# Side-chain swaps in a minibinder against L-2,4-diaminobutyric acid acetyltransferase

The target is L-2,4-diaminobutyric acid acetyltransferase from Desulfobotulus, or possibly one domain of it. Its site combines a glycine-rich loop leading into a helix with a neighbouring helical face, where alanines lie between arginines.

Target sequence: MKPDSTPYTFRHPEANDGGTLWQMVKETPALDLNSAYYYIYFGHAFSKTSLITEKNGHPAGFITGLTPPDDPDCLFIWQVCVAASCRGEGLGLAMLSELTRRVNPIRVEATVTPSNRASIALFTALARQYGAPWIFEDEIFPASCFGKASHEPEILFRIGPLTPE

Starting binder, a helical design of 87 residues: MSKLEKLIEEFVEEMAKADEGDVEDVIVDFIAKLAELFDDEDEMDKIIIKLAKDEKLREYGKQLLEFYLKLGKEPKEELIEALKELQ

Co-folded model of the target and the binder:
């Protein structure tokens, strides 16, 4: 058996990547599919806080992230997506690590539902990789925020302060 | 060999050589990689329970299930019941 040694490459998305990102999410039942416009706009306006990963010129994964306007120290992670053929290799953590390195934020944040152990594990792994403290306690979006759309509350996963030194 | 089988072998190898302070790192890395393979949270719960009872994991199955249950903020009866069966 010969392992596939082709490296993953990382770059920031652009508006022209929006359809590709949309398609990857459409093929991933566990993720909420946003409009194609969401992915186009992230490539346009939030390129430097987002990441796309490719292998052999084919999309392998992406992160949509942003820095909140009134919190310049924060990298907020909205979606992490790994293409089906590339799953099981730890690419999710690899993308988060690379984006965090490029942005060099004081904190990395996401919201996670209390039952989503997969996402909790992912962000826990990132925090442990940095040797950084983390808190997963603040129910910043209670279920009532979602109105008639039945939805678990969203709890803030906060990692940091990160100290790259 | 399948991606799942490779992950299991890697997990067992890393746990066998992990120092006391590294055990949780090995477990969380395994869960994060495993989660990439199983999109549905219910599928993930089922595979964790199956793996925890599998002799291939040797003595590490209980540690995996305990950690996995602890990650979530809400109890899940399926996970709690499976852990009781391992005790």
């Amino acid at each position: 058996m010969k392992p596939d040694s082709t490296p993953y490459t990382f770059r920031h998305p652009e508006a022209n990547d929006g359809g590709t990102l949309w398609q990857m999410v459409k093929e991933t039942p566990a993720l909420d599919l946003n409009s194609a416009y969401y992915y186009i706009y992230f490539g346009h306006a939030f390129s430097k806080t987002s990441l796309i990963t490719e292998k052999n010129g084919h999309p392998a994964g992406f992160i949509t992230g942003l820095t909140p306007p009134d919190d310049p120290d924060c990298l907020f992670i909205w979606q992490v997506c790994v293409a089906a053929s590339c799953r099981g290799e730890g690419l999710g953590l690899a993308m988060l690590s690379e984006l965090t390195r490029r942005v060099n934020p004081i904190r990395v944040e996401a919201t996670v539902t209390p039952s989503n152990r997969a996402s909790i594990a992912l962000f826990t792994a990132l925090a442990r990789q940095y040797g950084a403290p983390w808190i997963f306690e603040d129910e910043i979006f209670p279920a009532s925020c979602f109105g008639k759309a039945s939805h678990e509350p969203e709890i803030l996963f906060r990692i940091g302060p990160l100290t790259p030194e | 060999m399948s991606k799942l089988e490779k992950l299991i072998e890697e997990f067992v190898e890393e746990m066998a050589k992990a120092d006391e302070g590294d055990v949780e790192d090995v477990i969380v890395d395994f869960i994060a990689k495993l989660a990439e393979l199983f999109d549905d949270e219910d599928e993930m719960d089922k595979i964790i329970i199956k793996l925890a009872k599998d002799e291939k994991l040797r003595e590490y199955g209980k540690q995996l299930l305990e950690f996995y249950l602890k990650l979530g903020k809400e109890p899940k009866e399926e996970l709690i019941e499976a852990l009781k069966e391992l005790q």

All structures and outcomes described here are computed, not measured. Each candidate is made from, and compared with, the incumbent, the best design so far.

## L37S and E41Q

With L37S and E41Q, the modelled interface is essentially unchanged. Binder Leu37 rests against target Arg87 and Gly88, which serine hardly reaches. Binder Gln41 trades glutamate's hydrogen bond to target Ser115 for bonds to the backbone of Arg117 and Ala118, and removes a negative charge near target Glu152. Gains and losses may cancel. The starting design remains the incumbent.

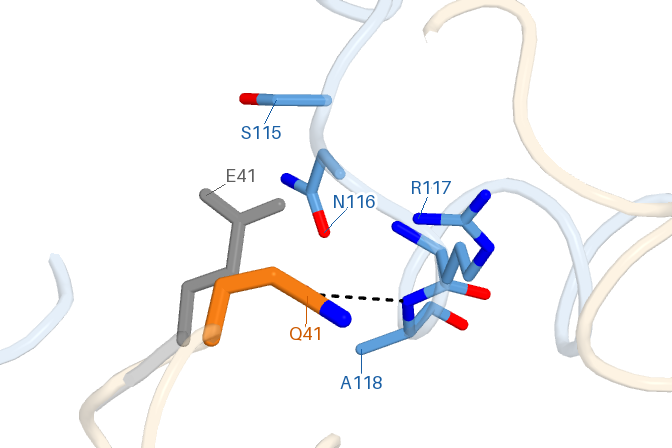
E41Q beside target Ser115 to Ala118, with the old side chain gray, the new one orange and target residues blue. Throughout, dashed lines are the polar contacts of just the one model drawn; the text goes by what most predictions agree on, which may be fewer bonds.

## K33R and E36D

The modelled interface deteriorates sharply under K33R and E36D. Glu36, on the binder's second helix, hydrogen-bonds to the target backbone from Gly88 to Gly92, where loop becomes helix. The shorter aspartate misses Leu91 and Gly92, while binder Arg33 loses lysine's packing against target Glu89 and Gly90. Insufficient reach is a plausible cause, although the swaps are not separated.

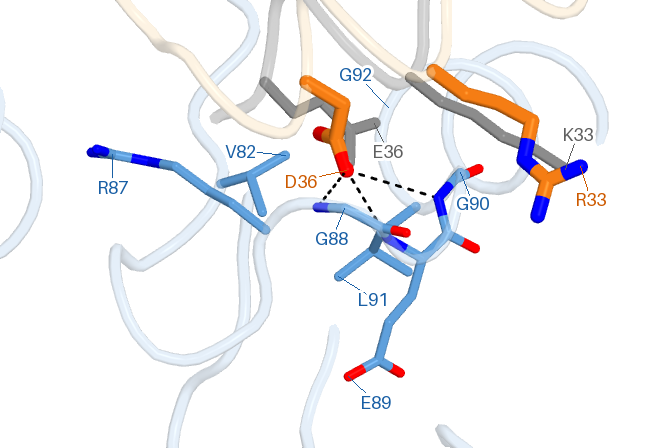
E36D and K33R with target Val82 and Arg87 to Gly92.

## D39A

D39A leaves the modelled interface about level, and the incumbent stays. Asp39, in a binder loop, contacts target Ala30 and forms a salt bridge with Arg87. Alanine forfeits the bridge and only grazes Ala30, suggesting that this charge pair contributes little overall.

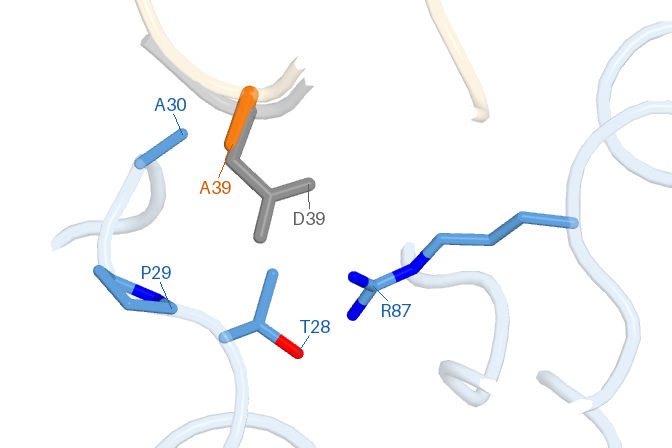
D39A near target Thr28, Pro29, Ala30 and Arg87.

## A35V and E41N

Combining A35V with E41N makes the modelled interface deteriorate markedly. Binder Ala35 sits against target Ala118, and valine also reaches Ala121. Binder Asn41 bonds to the backbone of target Ser115 and Arg117. Elsewhere, binder Val28 leaves target Ala121, and binder Glu74 loses its backbone bond to target Arg117. The branched valine may wedge the helices apart, but asparagine could share responsibility.

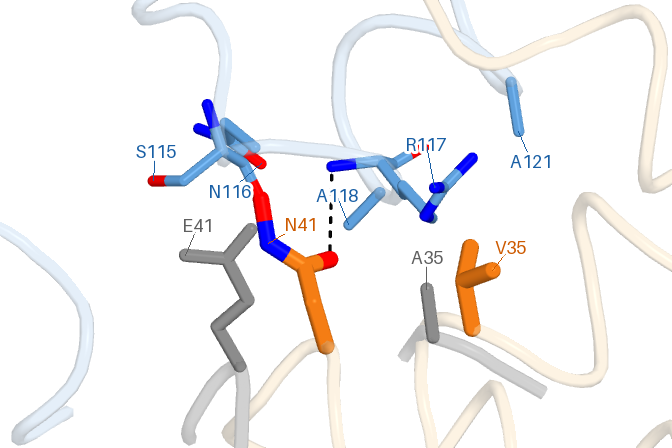
E41N and A35V with target Ser115 to Ala118 and Ala121.

## E24D and K33A

With E24D and K33A, the modelled interface improves, and this candidate becomes the incumbent. Both swaps shorten side chains on the binder's second helix. Asp24 gives up glutamate's salt bridge to target Arg128, and Ala33 gives up lysine's packing against target Glu89 and Gly90. These losses do not explain the gain, and neither swap can be credited alone.

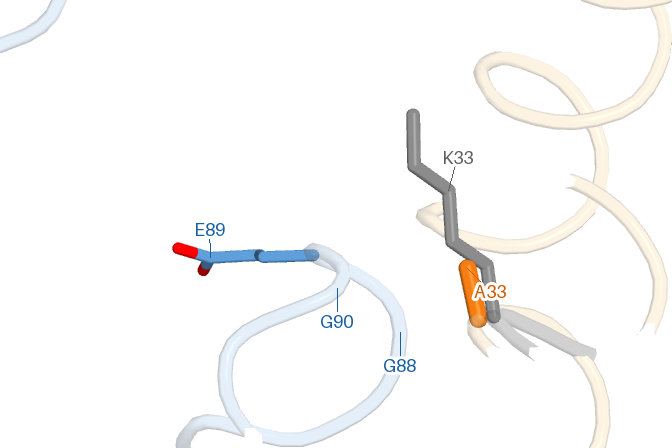
K33A beside target Gly88, Glu89 and Gly90.

## L71E

L71E causes a large deterioration in the modelled interface. Leu71, on the binder's fourth helix, covers target Arg117, Ile120 and Ala121, whereas glutamate merely brushes Ile120 and Thr124. This largely nonpolar patch probably accommodates a hydrocarbon far more readily than a charge that must shed water.

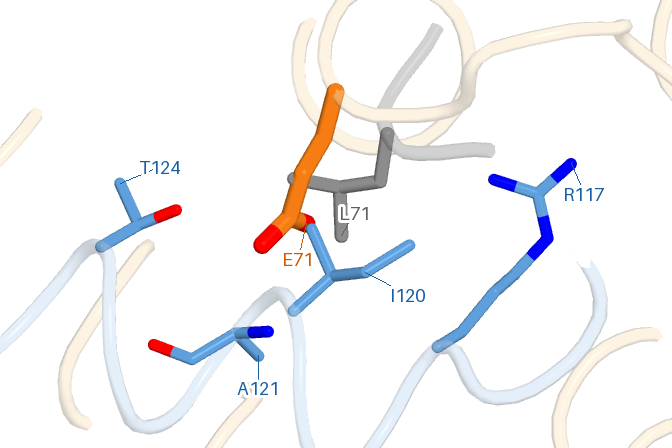
L71E with target Arg117, Ile120, Ala121 and Thr124.

## E36Q

After E36Q, the modelled interface deteriorates severely. Binder Gln36 keeps none of glutamate's hydrogen bonds to target Gly88 through Gly92, nor its packing against Val82, Arg87 and Gly90. The side chains are similar in length, so charge likely matters: backbone NH groups at the start of a helix suit a carboxylate better than a neutral amide.

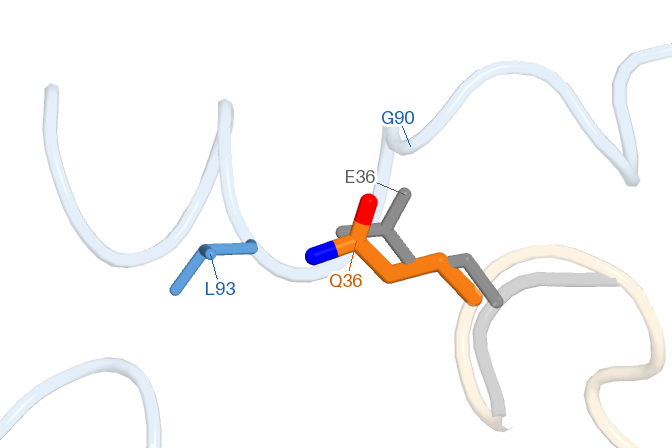
E36Q near target Gly90 and Leu93, with the old binder laid onto the new pose.

## L7T

The modelled interface deteriorates steeply with L7T. Leu7, on the binder's first helix, lies against target Gly88, and threonine instead hydrogen-bonds to that residue's backbone. Farther away, binder Lys73 loses a backbone bond to target Pro114 and its salt bridge to Glu137. The new polar contact apparently cannot replace leucine's nonpolar bulk.

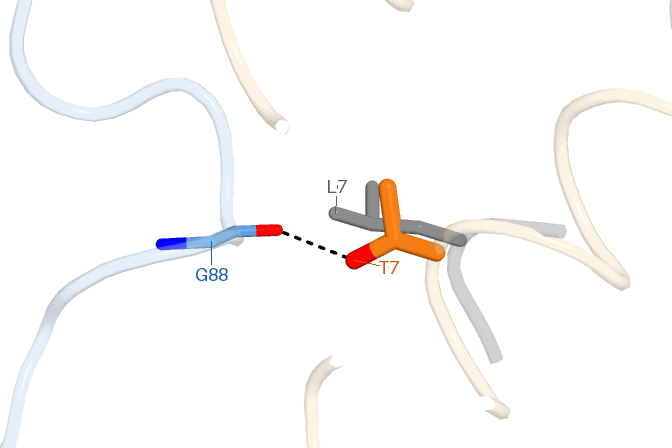
L7T next to target Gly88.

## A33K and E36D

Together, A33K and E36D bring a large deterioration in the modelled interface. Binder Lys33, like the alanine, scarcely meets target Gly88 and Gly90. Binder Asp36 again lacks the bonds to target Leu91 and Gly92. A similar result with either arginine or lysine at binder position 33 points toward the shortened acid as the cause.

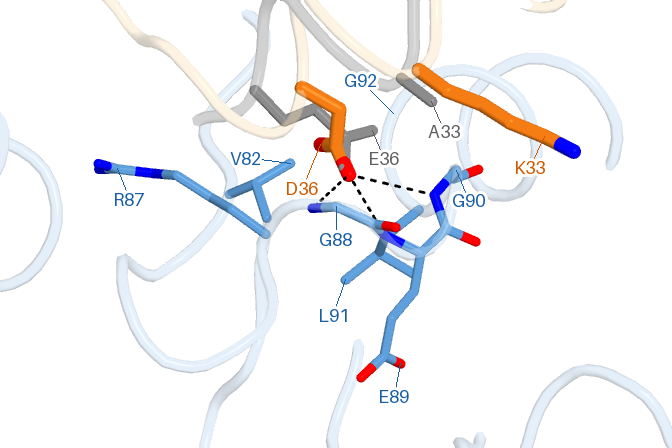
E36D and A33K with target Val82 and Arg87 to Gly92.

## D40S

The modelled interface improves with D40S, which joins E24D and K33A in the incumbent. Neither residue at this binder loop position holds a lasting target contact, but neighbouring Glu41 now lies against target Arg117 and bonds to its backbone. The benefit seems indirect, perhaps because removing a charge from this acidic stretch lets it settle differently.

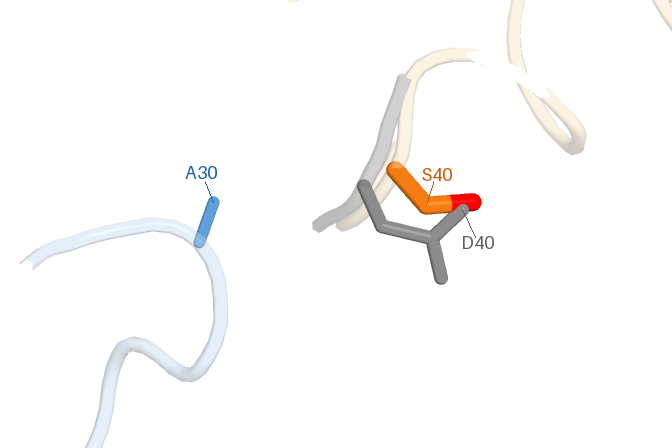
D40S near target Ala30.

## D54L and L69I

In the candidate carrying D54L and L69I, the modelled interface deteriorates. Binder loop position 54 has no persistent target contact before or after. The backbone of binder Leu69 hydrogen-bonds to target Arg117, a bond absent with Ile69. Isoleucine's branching close to the backbone may disturb the fourth helix, though an effect of Leu54 cannot be excluded.

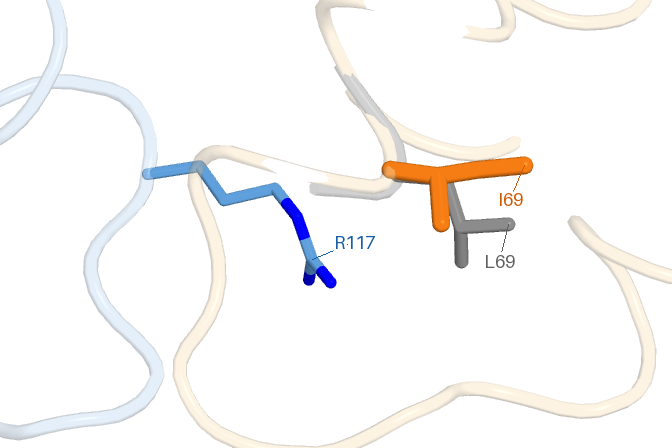
L69I beside target Arg117.

## L69I and K73F

Pairing L69I with K73F also makes the modelled interface deteriorate. Binder positions 69 and 74 both lose backbone bonds to target Arg117. Binder Phe73 retains packing against target Pro114 and Phe136 and adds Ile155, but sacrifices lysine's bond to the Phe136 backbone and salt bridge to Glu137. Either swap could be responsible.

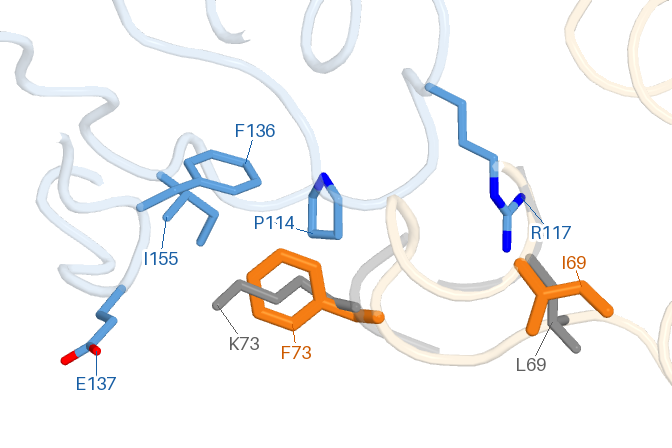
K73F and L69I with target Pro114, Arg117, Phe136, Glu137 and Ile155.

## K3Y

With K3Y, the modelled interface deteriorates greatly. Lys3, on the binder's first helix, bonds to the backbone of target Ser85 and Arg87 and pairs with Glu89. Tyrosine only skims these residues. A flexible, positive side chain presumably fits this cluster of oxygens better than an aromatic ring.

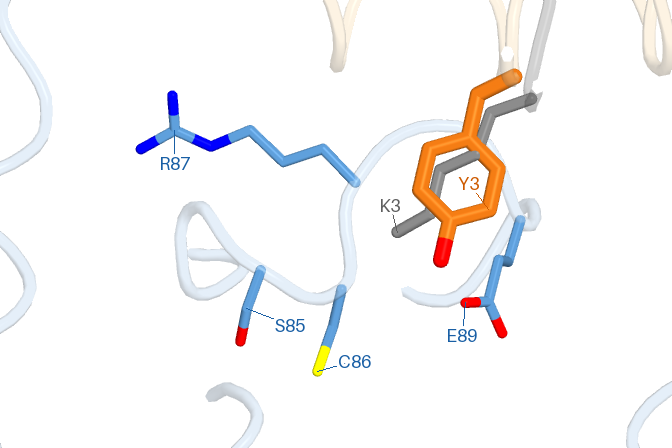
K3Y with target Ser85, Cys86, Arg87 and Glu89.

## E36R and D39N

A severe deterioration of the modelled interface follows E36R and D39N. In the incumbent, binder Glu36 holds the target's glycine-rich loop and binder Asp39 pairs with target Arg87. The candidate cannot be placed reliably, so its contacts are unknown. Since D39A is tolerated and E36Q is not, charge reversal at binder position 36 is the likelier cause.

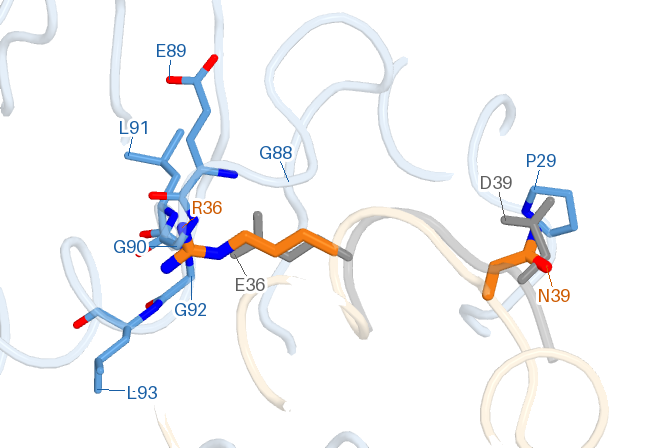
E36R and D39N laid onto the earlier design's pose, near target Pro29 and Gly88 to Leu93.

## L69F

The modelled interface holds steady with L69F, which is not carried forward. Binder Phe69 preserves leucine's backbone bond to target Arg117. Alongside the isoleucine candidates, this suggests that backbone placement matters more here than side-chain size.

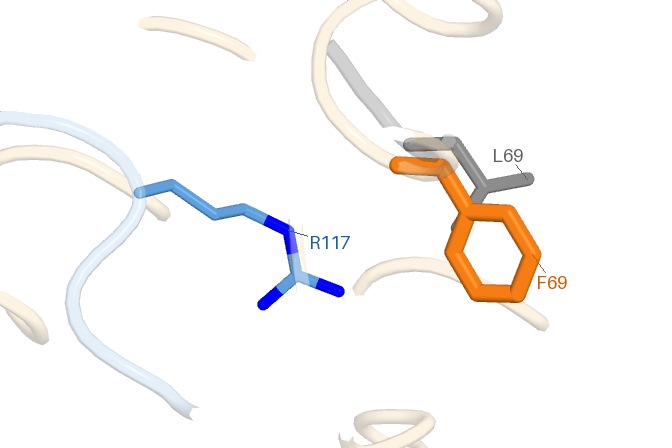
L69F beside target Arg117.

## The design with E24D, K33A and D40S

The best design overall carries E24D, K33A and D40S. Its modelled interface improves on the start and is predicted with confidence.

Final sequence: MSKLEKLIEEFVEEMAKADEGDVDDVIVDFIAALAELFDSEDEMDKIIIKLAKDEKLREYGKQLLEFYLKLGKEPKEELIEALKELQ

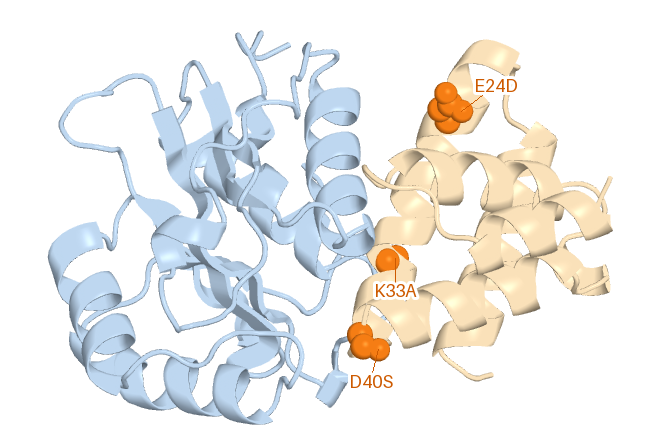
The final complex, with the target pale blue, the binder pale orange and the E24D, K33A and D40S side chains as orange spheres.

The predictions favor, most clearly, glutamate at binder position 36, with the charge and reach to engage the target backbone from Gly88 to Gly92. Around that loop they favor a positive Lys3 and a nonpolar Leu7 on the binder. The target helix bearing Ala118 and Ala121 takes nonpolar partners: binder Val28, Ile31, Leu71 and probably a small Ala35. Favored designs also keep backbone bonds from binder positions 68, 69 and 74 to target Arg117, and the polar contacts of binder Lys73.

At the binder's periphery, the predictions prefer Ser40 and the pairing of Asp24 with Ala33. They disfavor a shorter, neutral or positive residue at 36, tyrosine at 3, threonine at 7 and glutamate at 71, and, less certainly, valine at 35 and isoleucine at 69.